Minibinder variants against a Streptomyces STAS/SEC14 domain-containing protein

The target was a STAS/SEC14 domain-containing protein from Streptomyces.

Target sequence: MDIRETRGTTVHEIDATGLPTPEAQDLILRELRTLTERAAPFAAVLLMPAPEERPAGAPATDRIRALKELRPGLTVHCRGLAFVAPADIPEERARALHSSDSLWGCPTTATQDAEAARTWVRSR

Starting binder sequence: SLEDLRYVVRTVKQSVDRAVKLYGLTDKQRRKLRRHALEAVADAVEEGLTPEQTIKRARGLIHFFGESIASEN

Predicted starting complex, target first:
């Protein structure tokens, strides 16, 4: 997790690559919760794994609830979330994993280009 | 409005069906995803979200968690 500050907003990079999808989701939700608890503005790049099936972590119900509980803190503190899908998966698959402002309660974007994501969050 | 809610629910169910093809979900997994998606609709309506925002919320959930549900076997 990298920290950079621009205009009082800290910029973070959360690397969940190489993890099974359930574990990656657990990781990003836990890290975002920690960031919201700091009660200070932040933005983050979320490096997501390729779609792989591996049993791990809590059932999706728990992660869905965690997101619901996290959303108000994201709305207040998070200036943006950039989801980065692996560059080597089909573009249609990458779009299926992409962002939703309504789901996260804050601005989001999705790309297969990690540098574009880093540029986007720095402008937040 | 009841008409808006019917539109939202129909649209979300169609999104779940599309996700079934995308993630290769079984009937049991499809029903689980639909339940979570419709719960998100209910929550969004209670929060006062517009129909468009409600659909986006449910679609976001479907796409973010759909693969995870497929891997729960």
């Amino acid at each position: 997790m990298d920290i950079r500050e621009t205009r009082g907003t800290t910029v973070h990079e959360i690397d969940a690559t190489g993890l099974p999808t359930p574990e990656a989701q657990d990781l990003i939700l836990r890290e975002l919760r920690t960031l919201t608890e700091r009660a200070a503005p932040f933005a983050a790049v979320l490096l997501m794994p390729a779609p792989e099936e591996r049993p791990a972590g809590a059932p999706a119900t728990d992660r869905i609830r965690a997101l619901k509980e996290l959303r108000p803190g994201l709305t207040v503190h998070c200036r943006g979330l950039a989801f980065v899908a692996p560059a080597d998966i089909p573009e249609e698959r990458a779009r299926a994993l992409h962002s939703s402002d309504s789901l996260w309660g804050c601005p989001t974007t999705a790309t297969q280009d990690a540098e574009a994501a880093r540029t986007w969050v720095r402008s937040r | 409005s009841l008409e808006d809610l019917r539109y939202v629910v129909r649209t979300v169910k169609q999104s779940v069906d599309r996700a079934v093809k995308l993630y290769g979900l079984t009937d049991k997994q499809r029903r689980k995803l639909r339940r979570h998606a419709l719960e998100a609709v209910a929550d969004a309506v209670e929060e006062g979200l517009t129909p468009e925002q409600t659909i986006k919320r449910a679609r976001g959930l479907i796409h973010f968690f759909g693969e995870s549900i497929a891997s729960e076997n």

All structures and binding changes described here were computed, and none was measured in the lab.

Step 1 introduced S71Q into the starting binder, and predicted affinity increased. In helix 3, the serine had only grazed target P22, R54 and P55, whereas the glutamine rested against target R54. The longer side chain probably reached a surface that serine was too short to use. This variant became the reference, the design on which the next mutation was made and against which it was judged.

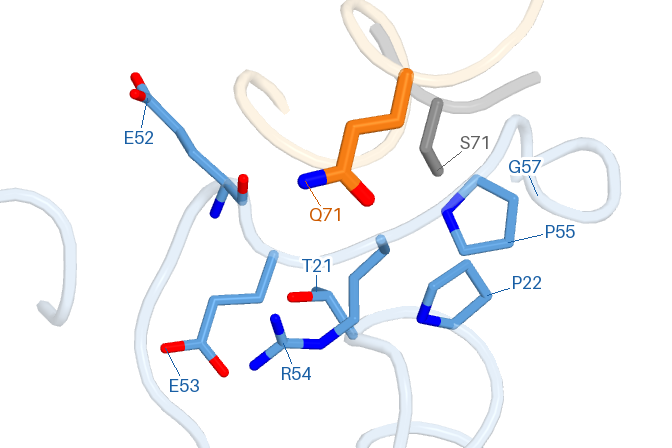
S71Q with target T21, P22, E52, E53, R54, P55 and G57, showing the old side chain in gray, the new one in orange and target residues in blue. Each close-up shows one of several predicted models, with close polar atoms joined by dashes; the text counts only contacts that most of the models share.

Step 2 made H36E in helix 2, and the variant was predicted to bind more tightly. The histidine had lain against target T61 and I64, with a hydrogen bond to T61. Glutamate kept that bond and the I64 contact, and binder K32 gained its own hydrogen bond to target T61. The carboxylate may have helped position this lysine, one helical turn away. H36E was carried forward.

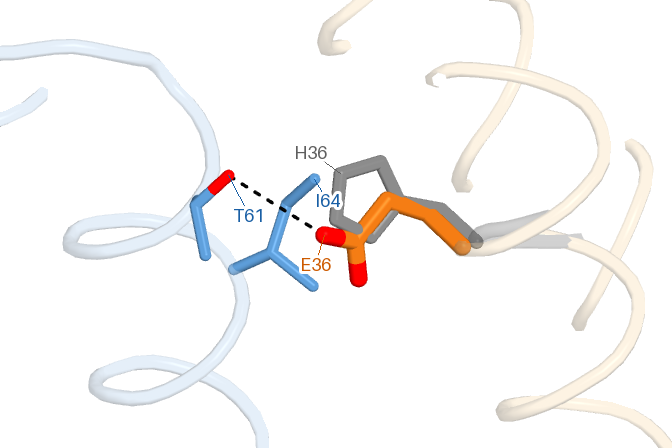
H36E beside target T61 and I64.

Step 3 tested L49N, which was expected to hurt binding. The leucine, in the loop before helix 3, had only brushed target S102, and the asparagine made no lasting target contact. The backbone hydrogen bond between binder Q53 and target S102 also disappeared, suggesting that the leucine helped hold the start of helix 3 in place. The reference kept L49.

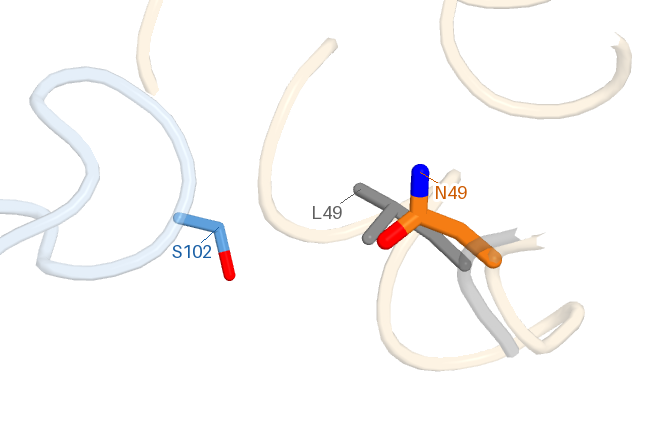
L49N with target S102.

Step 4 put E67L into helix 3, and predicted affinity decreased. The glutamate had packed against target P51 and hydrogen-bonded to the backbone of target E52. Leucine, whose side chain cannot form such a bond, only skimmed target P51 and R93, and binder K32 lost its bond to target T61. The mutation apparently gave up a polar contact without useful packing in return, and it was dropped.

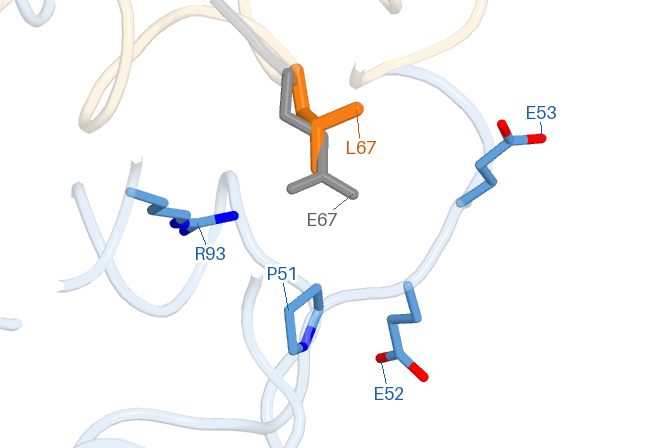
E67L among target P51, E52, E53 and R93.

Step 5 combined Y23Q/R57N/Q71I and was predicted to impair binding severely. In the reference, binder R57 in helix 3 lay against target R71, S102 and L103 and hydrogen-bonded to the S102 backbone. Binder Y23 had only marginal contact with target H98, as did binder Q71 with target R54 and P55. The variant could not be placed reliably on the target, so its contacts were unknown. Losing R57 was a plausible cause, but the mutations were not separated. None was kept.

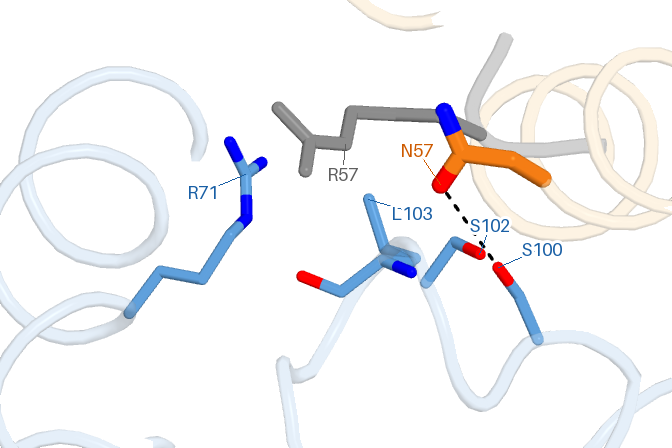
R57N with target R71, S100, S102 and L103.

Step 6 changed helix 3 with F64Y/F65V/E67I, giving a variant predicted to bind more weakly. Tyrosine 64 retained the contacts with target Q25 and W104 but exchanged target F83 for L67 and L103. Binder F65 had covered target Q25, R63, I64 and L67, of which the smaller valine reached only I64. Isoleucine 67 met target T21 and L97 in place of P51 and the E52 backbone. Some contacts formed elsewhere, including binder Y23 with target L97, while the hydrogen bonds from binder K32 and Q53 were lost. Thinner packing at position 65 may have contributed, though no one mutation could be blamed. The reference stood.

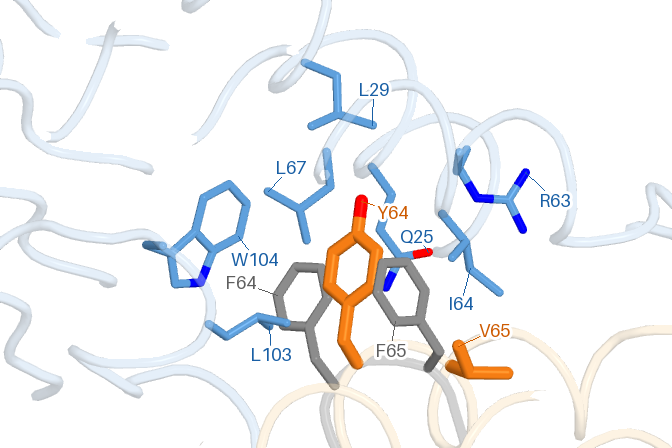
F64Y and F65V among target Q25, L29, R63, I64, L67, L103 and W104.

Step 7 paired L25A/E67P and was predicted to improve binding. Binder position 25, in a loop, had no persistent target contact with either side chain. Proline 67 gave up the glutamate's contacts with target P51 and E52 and settled against target P55. Binder R57 also gained a backbone hydrogen bond to target S102, and binder Q71 regained its packing against target R54. Proline restricts the backbone and may have adjusted the end of helix 3 favorably, although its effect was not separated from that of L25A. Both mutations entered the reference.

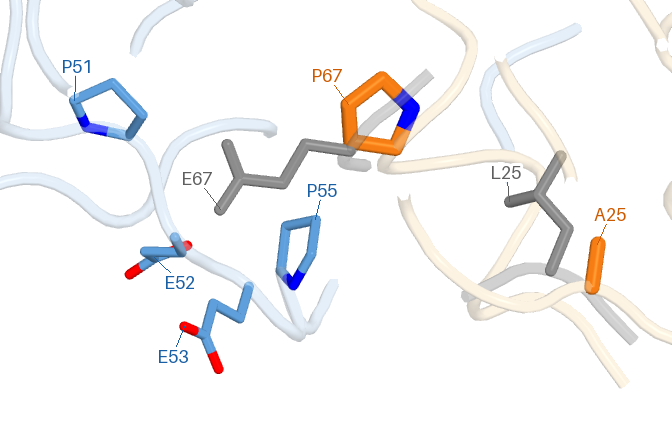
E67P and L25A, with target P51, E52, E53 and P55.

Step 8 applied E36H/E52D/Q53N, and predicted affinity increased. The restored histidine packed against target T61 as well as I64, while binder K32 lost its bond to T61. Early in helix 3, position 52 stayed clear of the target, and N53 kept the backbone hydrogen bond to target S102. Helix 1 made new contacts, with binder R18 packing and forming a salt bridge with target E92, and binder L22 meeting target P90. These may have outweighed the loss of binder R57's recently gained bond and of binder F64's contact with target L103. Since H36E alone had been favorable in step 2, the gain could not simply be assigned to histidine. All three mutations were carried forward.

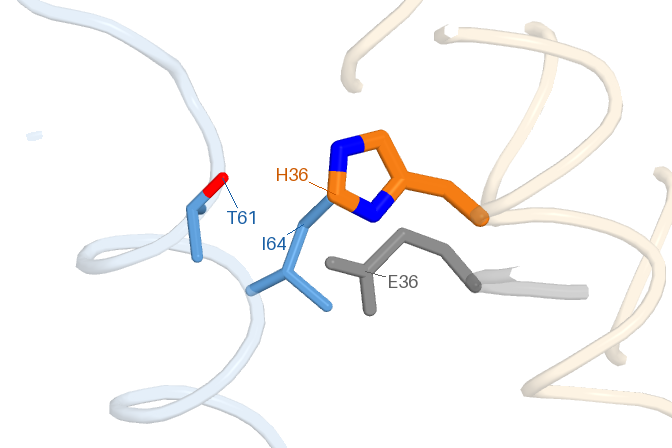
E36H beside target T61 and I64.

Step 9 tested F64D, and predicted affinity decreased sharply. From helix 3, the phenylalanine had occupied a largely hydrophobic pocket formed by target Q25, I28, M48, F83, L97 and W104. Aspartate held no stable contact, and the binder adopted a different pose. A short, charged side chain is costly to bury and probably could not replace the ring in this pocket. F64 was retained.

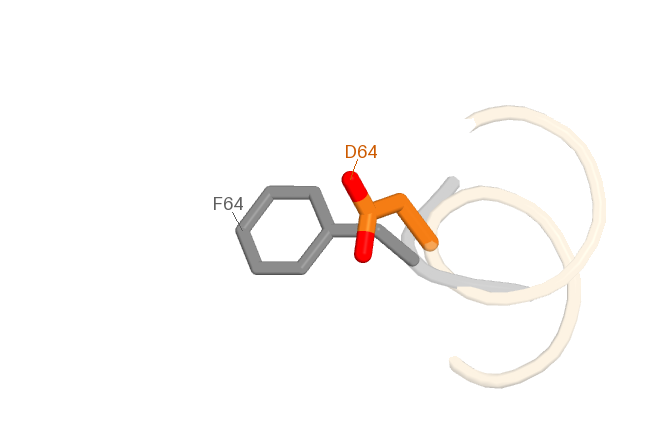
F64D, with the old binder laid onto the new pose and no target residue close enough to draw.

Step 10 made N53Q/R59E in helix 3 and was expected to hurt binding. Glutamine preserved the backbone hydrogen bond to target S102, and the glutamate lost only a glancing contact that R59 had made with target A96. Farther away, binder R18 and L22 disengaged from target E92 and P90, while binder H36 gained a hydrogen bond to target T61 and binder Q71 met target P55. The local contacts explained little, but the helix 1 losses may have mattered. Neither mutation was kept.

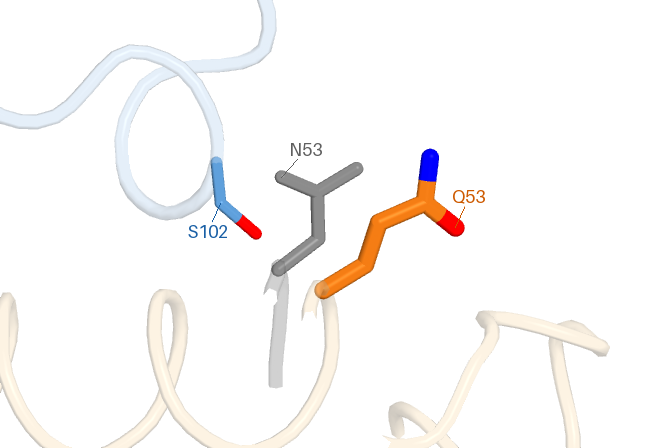
N53Q next to target S102.

Step 11 introduced R57H/F65N/I69V, and the variant was predicted to bind far more weakly. Each of these helix 3 residues had touched the target: R57 at target R71, S102 and L103, F65 at target Q25, R63, I64 and L67, and I69 at target A60. No dependable bound arrangement emerged for the variant. Shrinking all three side chains, and making position 65 polar, probably removed too much packing, but their individual shares were unknown. The reference was unchanged.

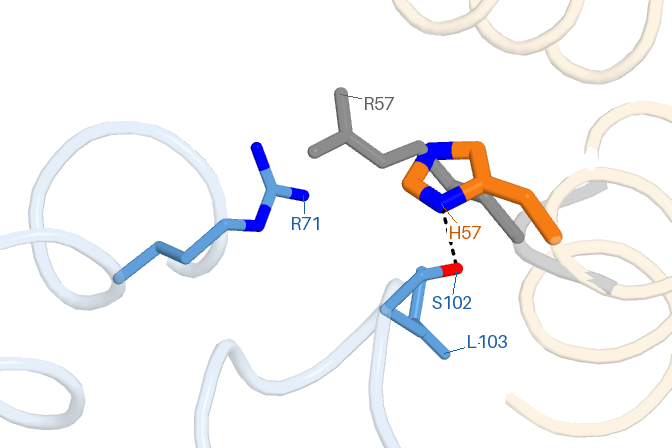
R57H with target R71, S102 and L103.

Step 12 tried G60I in helix 3, and predicted affinity stayed about the same. Glycine had scarcely reached target A96, S100 and L103, whereas isoleucine packed against the latter two. Other gains included binder L61 against target L103 and binder H63 against target L97. However, binder F64 lost contact with target I28, M48 and F83. The added bulk seemed to gain surface packing at the expense of the ring's fit in its pocket. The reference kept glycine.

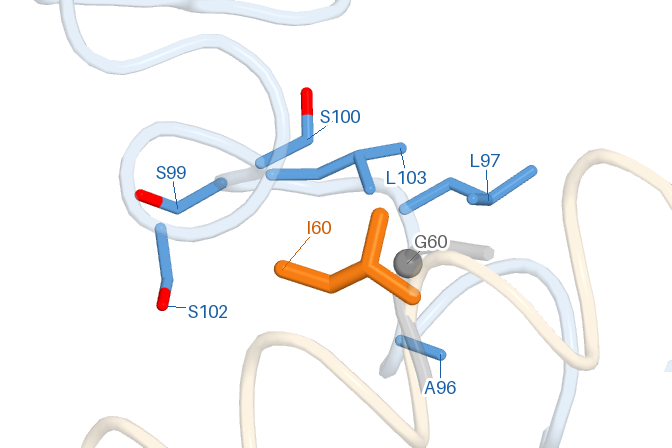
G60I among target A96, L97, S99, S100, S102 and L103.

Step 13 reversed a charge with R57E, which was predicted to impair binding greatly. The arginine had sat near the like charge of target R71, and glutamate turned that pairing into a salt bridge. It also gave up the packing against target R71, S102 and L103 and the hydrogen bond to the S102 backbone, while binder R18 and L22 lost their partners. Arginine's reach and ability to donate hydrogen bonds appeared to be worth more here than matching the nearest charge. R57 stayed.

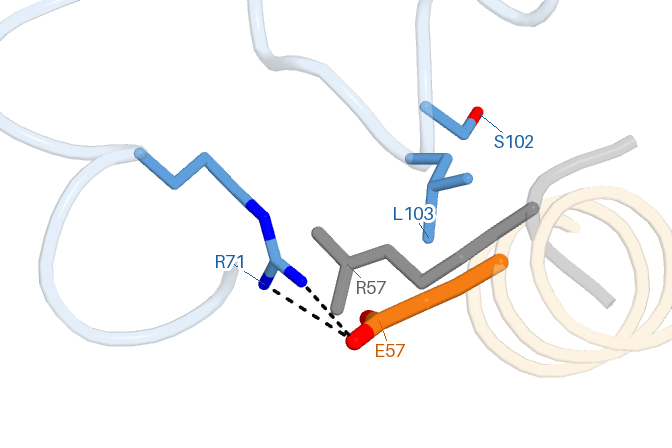
R57E beside target R71, S102 and L103.

Step 14 combined K21R/T26N/D52E and left predicted binding essentially unchanged. These binder positions, in helix 1, the following loop and helix 3, had no sustained target contact before or after. The only loss was the packing of binder F64 against target I28. The result was consistent with mild substitutions outside the interface, and they were not carried forward.

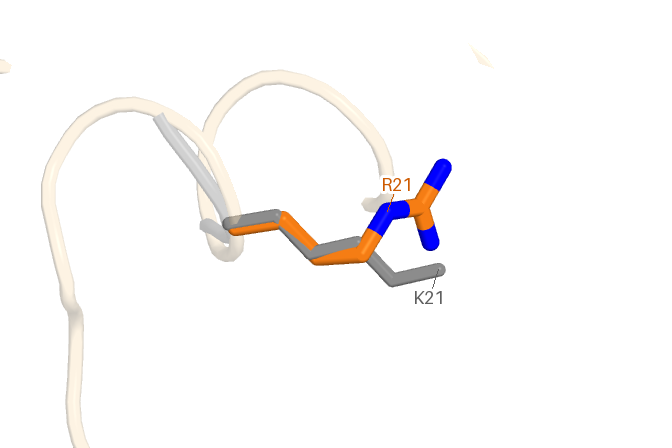
K21R, with no target residue near enough to draw.

Step 15 made R18K/N53K, and predicted affinity decreased. Lysine 18 kept the positive charge in helix 1 but reproduced neither the arginine's salt bridge nor its packing with target E92. Binder L22 and Y23 lost target P90 and R93, and the salt bridge between binder E47 and target R71 broke, although helix 3 picked up some packing. Lysine 53 maintained the backbone hydrogen bond to target S102. The contacts pointed toward a role for arginine's broad guanidinium group at position 18, but R18K was not tested alone. Both mutations were discarded.

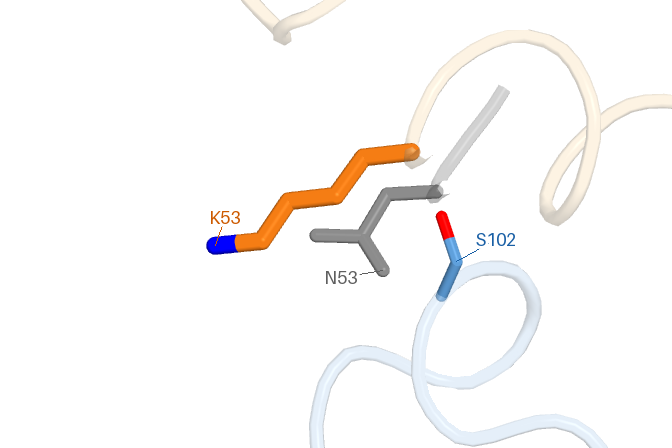
N53K next to target S102.

Step 16 placed V8T/V20A in helix 1, with little change in predicted affinity. Neither position engaged the target with its old or new side chain. Binder R18 lost its packing against target E92 but kept the salt bridge, which may be why the pair was tolerated. The reference retained both valines.

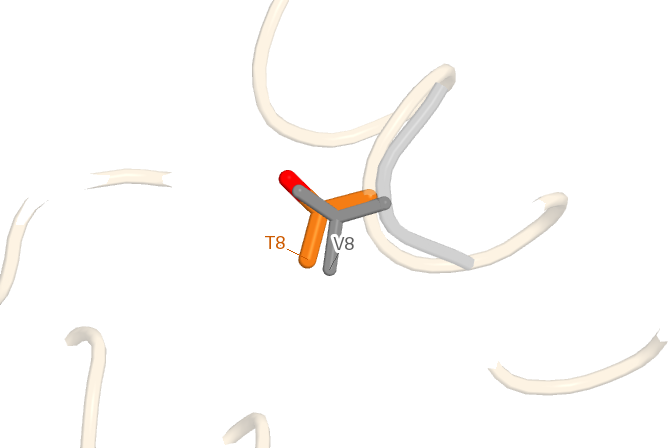
V8T, with no target residue close enough to be shown.

Step 17 tested E72F near the binder's C terminus and was expected to hurt binding substantially. The glutamate had rested on target P59 and hydrogen-bonded to the backbone of target A60. Phenylalanine spread along target G57, A58 and P59 but could not make that bond, and binder R18 and L22 again lost target E92 and P90. This target loop seemed better served by a hydrogen-bond acceptor than by extra nonpolar surface. E72 was retained.

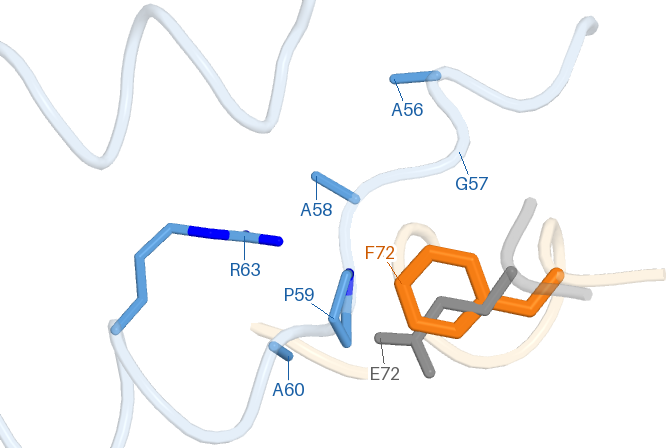
E72F with target A56, G57, A58, P59, A60 and R63.

Step 18 introduced P67D, and the variant was predicted to bind much more weakly. In this reference the proline lay against target R93, whereas aspartate only grazed target E52. Binder R18 and L22 lost their contacts, and gains by binder R57, H63 and F64 evidently did not compensate. Charge alone was an incomplete explanation, since glutamate had fared better than leucine here in step 4. Proline's shape and backbone constraint more likely mattered, and P67 stayed.

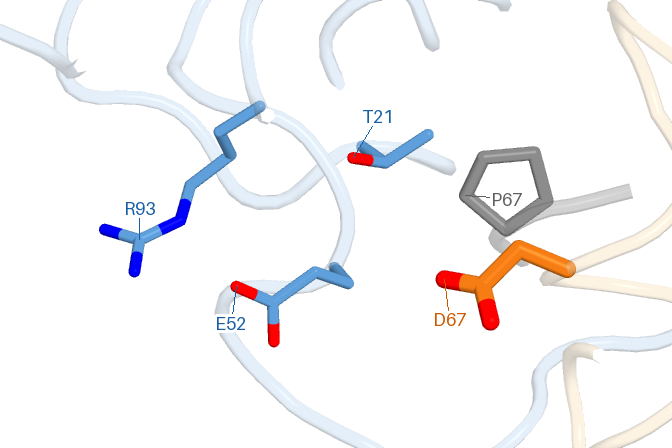
P67D among target T21, E52 and R93.

Step 19 paired F64S/P67Q, and predicted affinity decreased steeply. Serine lost all of the phenylalanine's pocket contacts, glutamine did not replace the proline's contact with target R93, and the binder shifted to another pose. The outcome agreed with steps 9 and 18, where replacing either residue alone was very costly, so both mutations may have contributed. Neither was adopted.

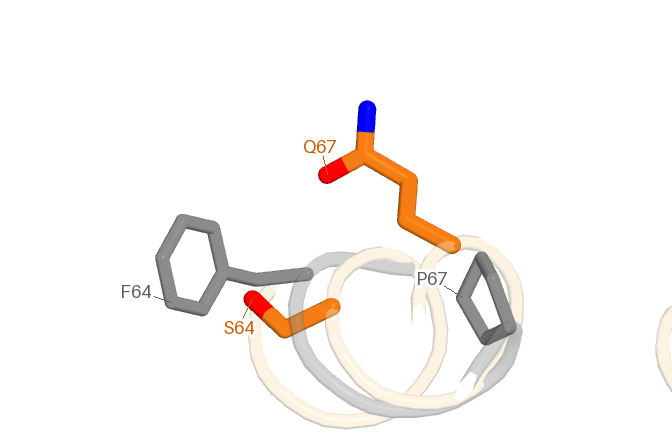
F64S and P67Q, with the old binder laid onto the new pose and no target residue close enough to draw.

The best design overall was the reference from step 8, which was predicted to bind far more tightly than the start and had a confidently modelled interface. It carried L25A/E52D/Q53N/E67P/S71Q, with position 36 back at its starting histidine.

Final binder sequence: SLEDLRYVVRTVKQSVDRAVKLYGATDKQRRKLRRHALEAVADAVEEGLTPDNTIKRARGLIHFFGPSIAQEN

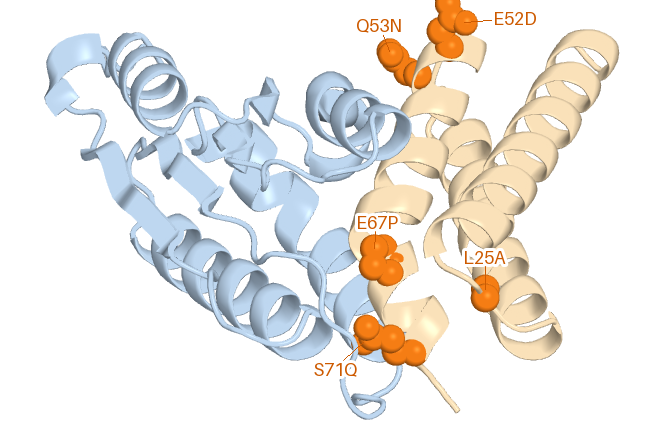
The whole final complex, with the target in pale blue, the binder in pale orange and side chains that differ from the start as orange spheres.

For this target, the predictions favored an interface carried by binder helix 3. At its center were two aromatic side chains, F64 in the pocket lined by target I28, M48, F83, L97 and W104, and F65 across target Q25, R63, I64 and L67, although F65 was only changed alongside other residues. Around them, the predictions favored arginine at 57 to reach target S102 and L103, proline at 67, glutamine over serine at 71, and glutamate at 72 to accept a hydrogen bond from the backbone of target A60.

Support came from binder R18 and L22 against target E92 and P90, contacts that vanished in many variants with lower predicted affinity. In helix 2, histidine or glutamate at 36 suited target T61 and I64, and acidic D43 and E47, never mutated, paired with target K68 and R71. Leucine was preferred to asparagine at binder position 49, while the case for N53 rested on combined mutations. The predictions argued against small polar or charged residues at 64, leucine or aspartate at 67, phenylalanine at 72, and trading the packing and hydrogen bond of R57 for a salt bridge.